Researcher: The target is a transcriptional regulator from Ligilactobacillus agilis.

Target sequence: MDAKKTAKNVRDYFNKQYDKDCMLAGTTLKAVRLNGMPATRSYENHNEVAFINAAEAEQRLEWLRQALDLIEDNFKNDDTDYVKLIELAYVQKLRQVDLAQSWGVTRRKLYDLLLSACIILAGAMKQVSGNRINWIA

Starting nanobody, numbered sequentially: QVQLVESGGGLVQAGGTLKLSCAASGSTSGIDIMAWYRQAPGKQRELVASIFRGVFTDYADSVKGRFTISKDNAENTLYLRMNSLKPEDTAVYYCKAERVRADGDVDYWGQGTQVTVSS

Modeller: All structures and binding effects here are computed, not measured.

Researcher: In what direction, if any, would G104D in the binder's CDR3 move binding?

Modeller: In neither; predicted binding stays about level. The glycine only grazes target K4, and the aspartate finds no lasting partner. Binder D103 gains some packing against target R108, to no evident benefit. The starting design remains the parent.

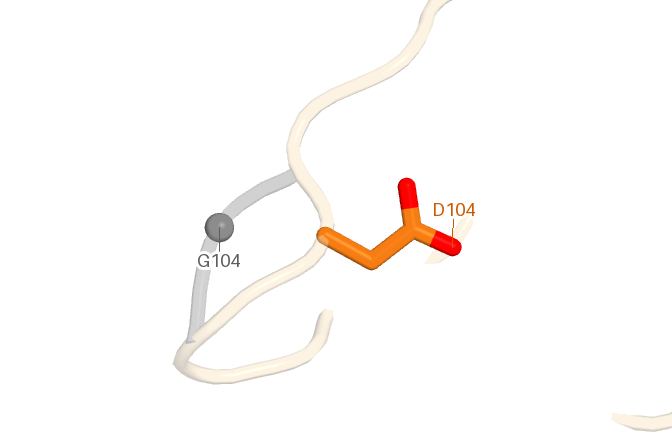
G104D, with the old binder overlaid on the new pose, the old side chain gray and the new one orange; target residues, blue in close-ups, are too distant to be drawn. Throughout, dashed lines are the polar contacts of just the one model drawn; some don't hold up in repeat predictions, and the text doesn't count them.

Researcher: What's the binding verdict on F56S in CDR2?

Modeller: Unfavorable: weaker predicted binding. The phenylalanine lies against L70, F75 and A124, a hydrophobic patch on the target's helices. With serine, the complex cannot be placed reliably. A small polar side chain presumably leaves that patch uncovered, so F56 stays.

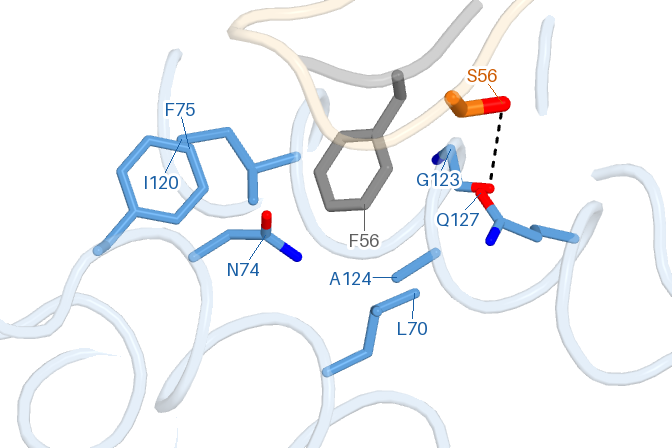
F56S, with target L70, F75, I120 and A124.

Researcher: Would the D58E, D103N variant be a stronger or a weaker candidate?

Modeller: Neither; it is modelled as roughly equivalent. In CDR2, the longer E58 keeps the salt bridge to target K126 and also rests against that lysine. In CDR3, neutral N103 replaces a salt bridge to target R108 with a hydrogen bond. Both partners stay engaged, which may explain the tolerance. The parent is unchanged.

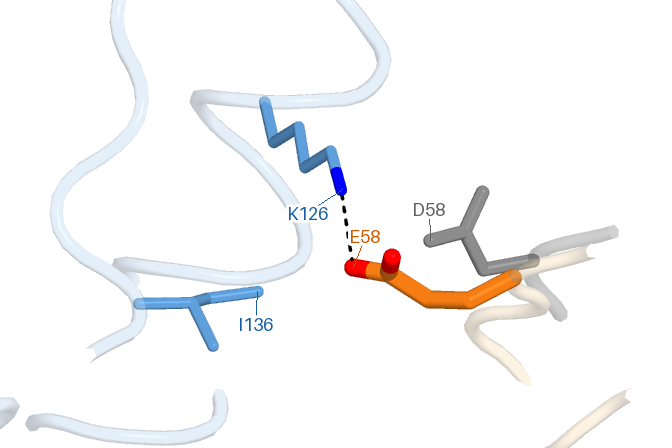
D58E, with target K126 and I136.

Researcher: I'm thinking about V55Q with R101S. Worth it?

Modeller: Probably not; binding is predicted to fall. In the parent, V55 of CDR2 sits against target N74 and F75, while R101 of CDR3 only skims target K4, D112 and L115. The variant has no dependable pose. Flexible, polar glutamine may suit the F75 ring less well, but either mutation could be responsible. Neither is kept.

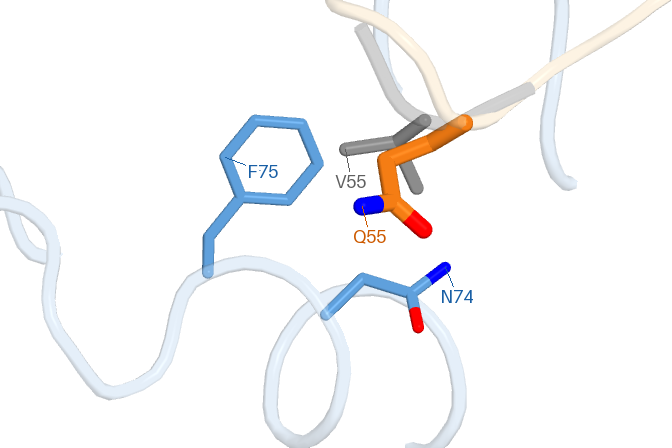
V55Q, with target N74 and F75.

Researcher: Does the F52V variant, in CDR2, retain less affinity than the parent?

Modeller: No, it is predicted to hold much more. The phenylalanine touches target M1, G123 and I136, whereas valine settles onto the helical residues I119 and I120. Binder I33 now reaches I119 too, and binder R53 gains a hydrogen bond to target S116. My inference is that the smaller side chain lets the loops seat better against this helix. This design becomes the parent.

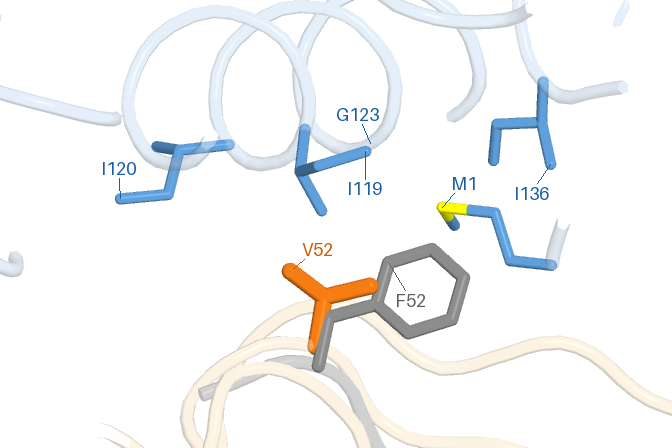
F52V, with target M1, I119, I120, G123 and I136.

Researcher: What are R101T and D107Y, both in CDR3, likely to do to binding?

Modeller: Diminish it, by the prediction. Position 101 stays peripheral, its faint contacts shifting from target K4, D112 and L115 to R108, D112 and L115. Binder D107 has no steady partner, and tyrosine there merely brushes target M1. These contacts don't explain the decline, and both mutations are dropped.

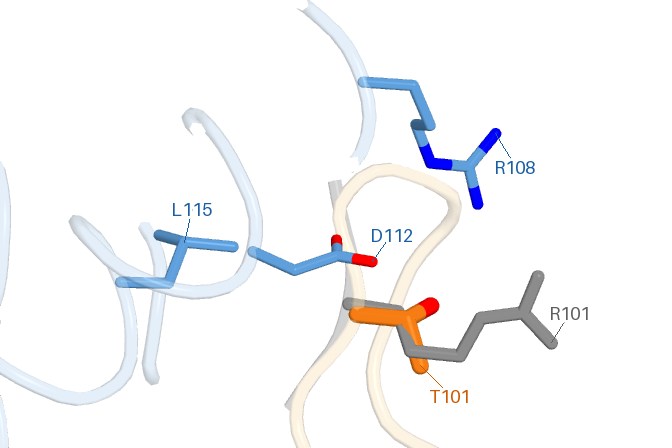
R101T, with target R108, D112 and L115.

Researcher: Which way, if any, would V52I with R101T move binding?

Modeller: Upward, in the model. Isoleucine keeps valine's contacts with target I119 and I120, and its extra carbon extends the hydrophobic contact to M1. Threonine skims target K4, D112 and L115, just as arginine does. The contacts point toward position 52, though the mutations aren't separated. Both go into the new parent.

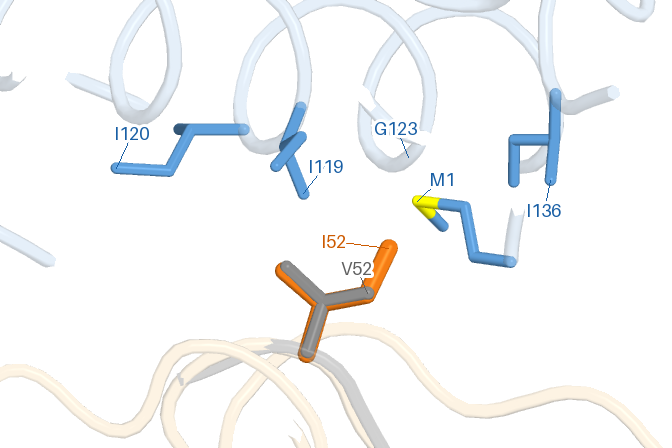
V52I, with target M1, I119 and I120.

Researcher: What's the verdict on I52N with D58Q?

Modeller: Strongly unfavorable: much weaker predicted binding, with no trustworthy pose. Asparagine puts a polar amide where isoleucine meets target M1, I119 and I120. Glutamine removes the charge that pairs with target K126. Either could be costly, and the parent stands.

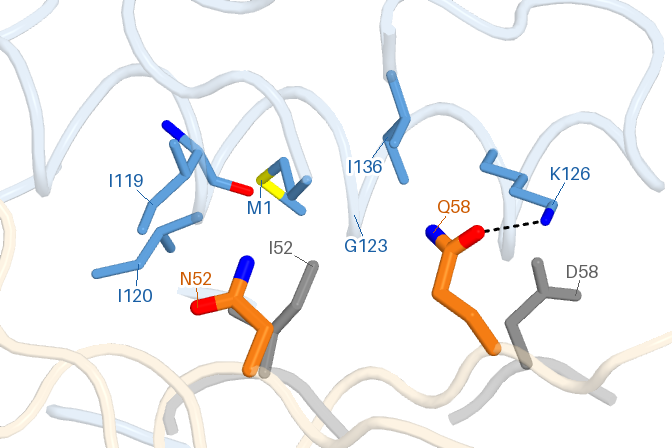
I52N and D58Q, with target M1, I119, I120 and K126.

Researcher: Would V55H with T101R make a stronger or a weaker candidate?

Modeller: Neither, it seems; predicted binding is about the same. Histidine preserves valine's packing against target N74 and F75 and adds a hydrogen bond to the N74 backbone, so position 55 can accommodate some polarity. The restored arginine lies near target R108, another positive charge. A gain and a penalty might cancel, or both might be minor. The parent keeps V55 and T101.

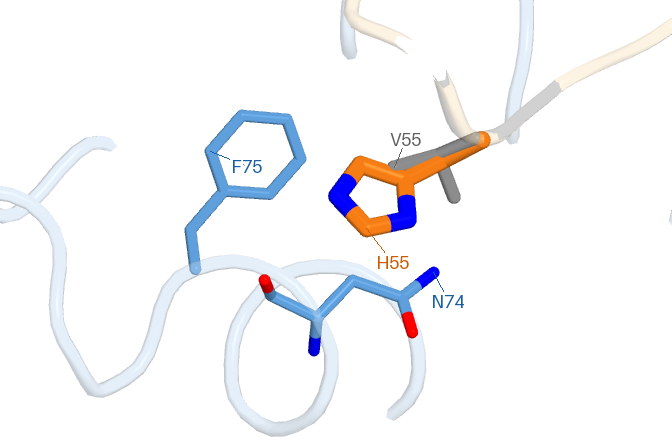
V55H, with target N74 and F75.

Researcher: How about I33F in CDR1, together with I52M? Worth it?

Modeller: Probably not; a large drop in binding is predicted. Binder I33 rests on target M1 and I119, but phenylalanine hardly reaches even M1. Methionine at 52 keeps M1 and I119 while trading I120 for I136. Binder D32 also loses its hydrogen bond to target S116. The new shapes may together unseat the loops from the helix. Neither is carried forward.

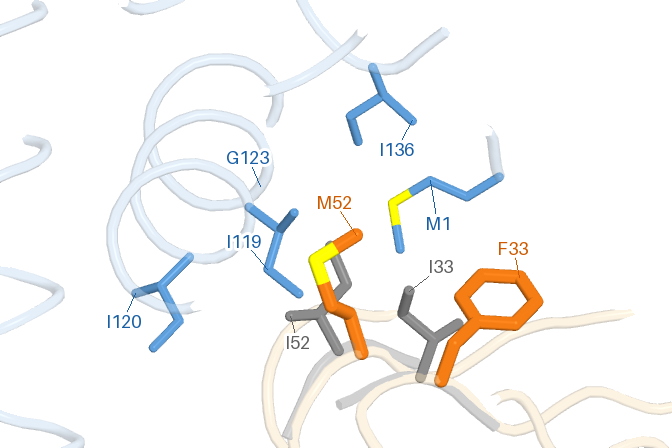
I52M and I33F, with target M1, I119, I120 and I136.

Researcher: Does the I33L, R53K variant retain less affinity than the parent?

Modeller: Yes, less is predicted. Leucine keeps target M1 but loses I119. In CDR2, lysine still lies along target F75 and I120, but lacks arginine's salt bridge to D78 and hydrogen bond to Y82. Binder E98 also loses its hydrogen bond to the backbone of target M1. Arginine's broad guanidinium group may bridge partners that lysine cannot, although leucine could share the blame. The parent stays.

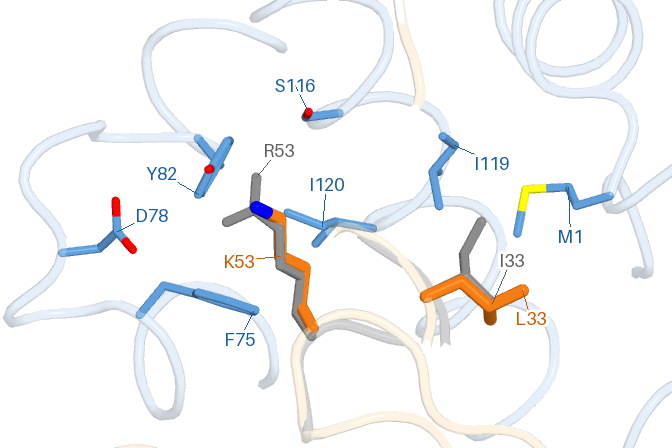
R53K and I33L, with target M1, F75, D78, Y82, I119 and I120.

Researcher: What's I52R likely to do to binding?

Modeller: Diminish it sharply, according to the prediction, and no convincing pose emerges. A long, charged side chain replaces the isoleucine nestled among target M1, I119 and I120. Both its bulk and the cost of burying a charge probably count against it. I52 is retained.

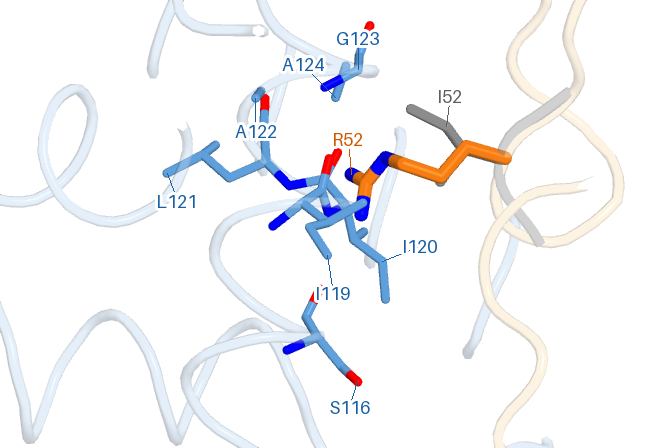
I52R laid onto the parent's pose, with target S116, I119, I120 and G123.

Researcher: In what direction, if any, would I33V with V100F move binding?

Modeller: Upward, as computed. Valine at 33 keeps target M1 and gives up I119. In CDR3, phenylalanine at 100 keeps target A3 and I119 and exchanges L115 for M1. Binder A102 loses its backbone hydrogen bond to target K4. The larger ring and smaller valine may share the space around M1 better, but neither can be credited alone. This is the new parent.

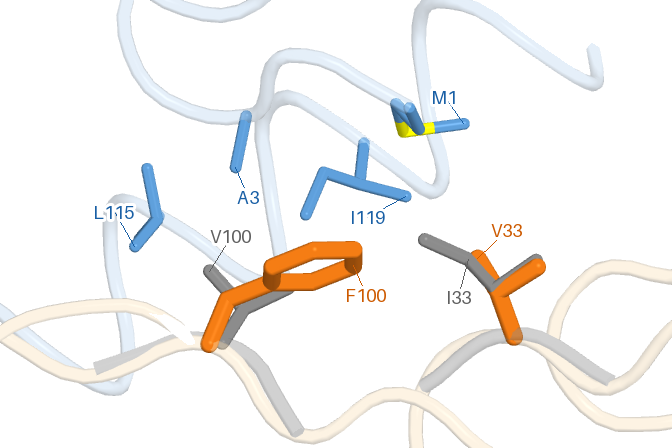
V100F and I33V, with target M1, A3, L115 and I119.

Researcher: What's the binding verdict on I52F?

Modeller: Very unfavorable: far weaker predicted binding. The ring touches target I119 and I120 but loses M1. Packing also disappears between binder D32 and target S116, binder V33 and target M1, and binder F56 and target Q127, although binder A102 regains its bond to target K4. As in the starting design, phenylalanine seems too bulky for its neighbors to seat well. Isoleucine stays.

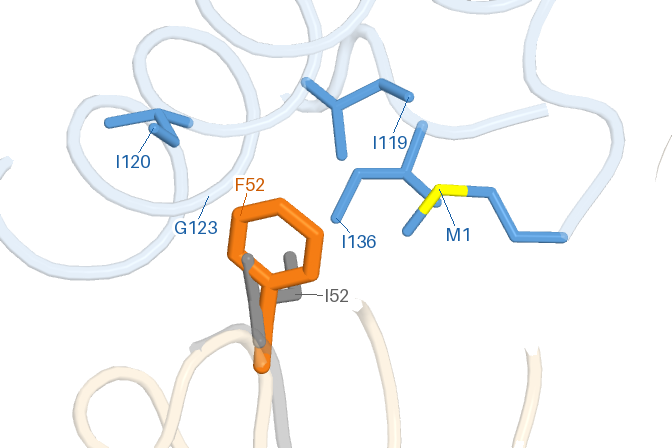
I52F, with target M1, I119, I120 and G123.

Researcher: Would F56L with D58Y be a stronger or a weaker candidate?

Modeller: Much weaker, the model suggests, and its pose is uncertain. The parent's F56 spans target L70, I120, G123, A124 and Q127, a surface that leucine may be too small to cover. Tyrosine cannot form the aspartate's salt bridge with target K126. The effects can't be separated, and both mutations are discarded.

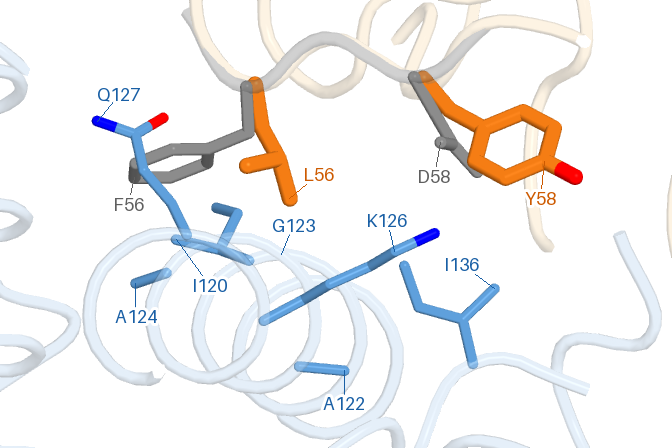
F56L and D58Y laid onto the parent's pose, with target I120, G123, A124, K126 and Q127.

Researcher: I'm considering D32E in CDR1 with E98Y in CDR3. Worth it?

Modeller: Probably not; binding is predicted to fall steeply. Glutamate at 32 preserves the packing and hydrogen bond with target S116. Tyrosine at 98 gives up the hydrogen bond to the backbone of target M1 and scarcely contacts it. Binder D105 ends up near target D2, a like charge, and binder F56 loses target Q127. Position 98 looks the likelier cause, though it isn't isolated. The parent holds.

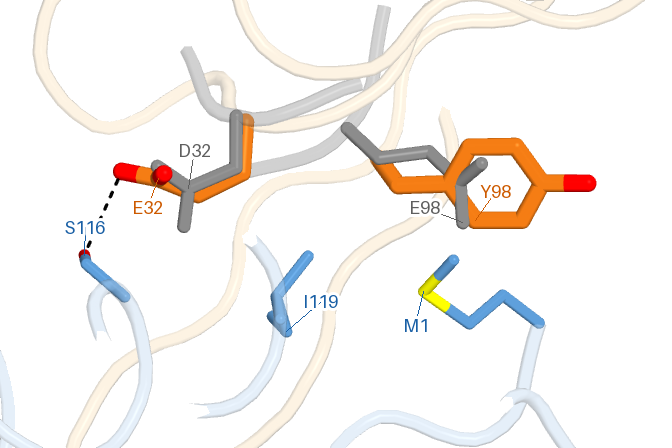
D32E and E98Y, with target M1, S116 and I119.

Researcher: Which design comes out best overall?

Modeller: The one carrying I33V, F52I, V100F and R101T. Its predicted binding is far better than the start's, and its interface is modelled with confidence.

Final sequence: QVQLVESGGGLVQAGGTLKLSCAASGSTSGIDVMAWYRQAPGKQRELVASIIRGVFTDYADSVKGRFTISKDNAENTLYLRMNSLKPEDTAVYYCKAERFTADGDVDYWGQGTQVTVSS

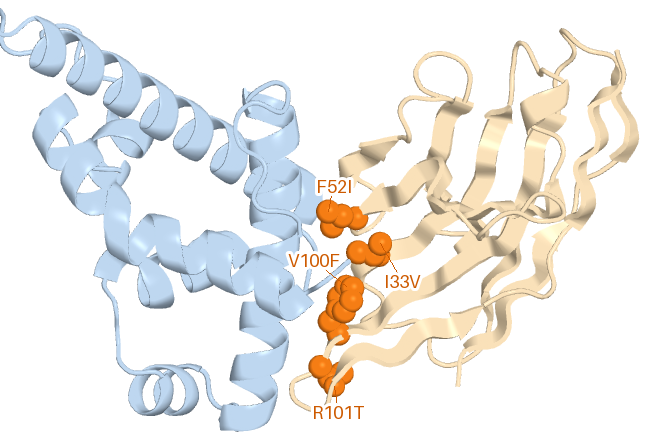
The final complex, with the target pale blue, the binder pale orange and side chains differing from the start as orange spheres.

Researcher: So what does this target want from a binder?

Modeller: The predictions favor well-fitted hydrophobic side chains around target M1, I119 and I120. Binder position 52 has the clearest preference: compact, branched isoleucine or valine, avoiding phenylalanine and arginine. Beside it, V33 and F100 do well as a pair. Position 56 favors phenylalanine over a small polar residue, and 55 accepts valine or, apparently, histidine against target F75.

Around that core, the predictions favor R53 for target D78 and Y82, an acid at 58 for K126, D32 for S116, and E98 for the M1 backbone, though the evidence comes from contacts and paired mutations. Position 103 seems content with aspartate or asparagine facing target R108, while 101 and 104 make little contact. Above all, avoid crowding or charging position 52 and stripping the ring from 56.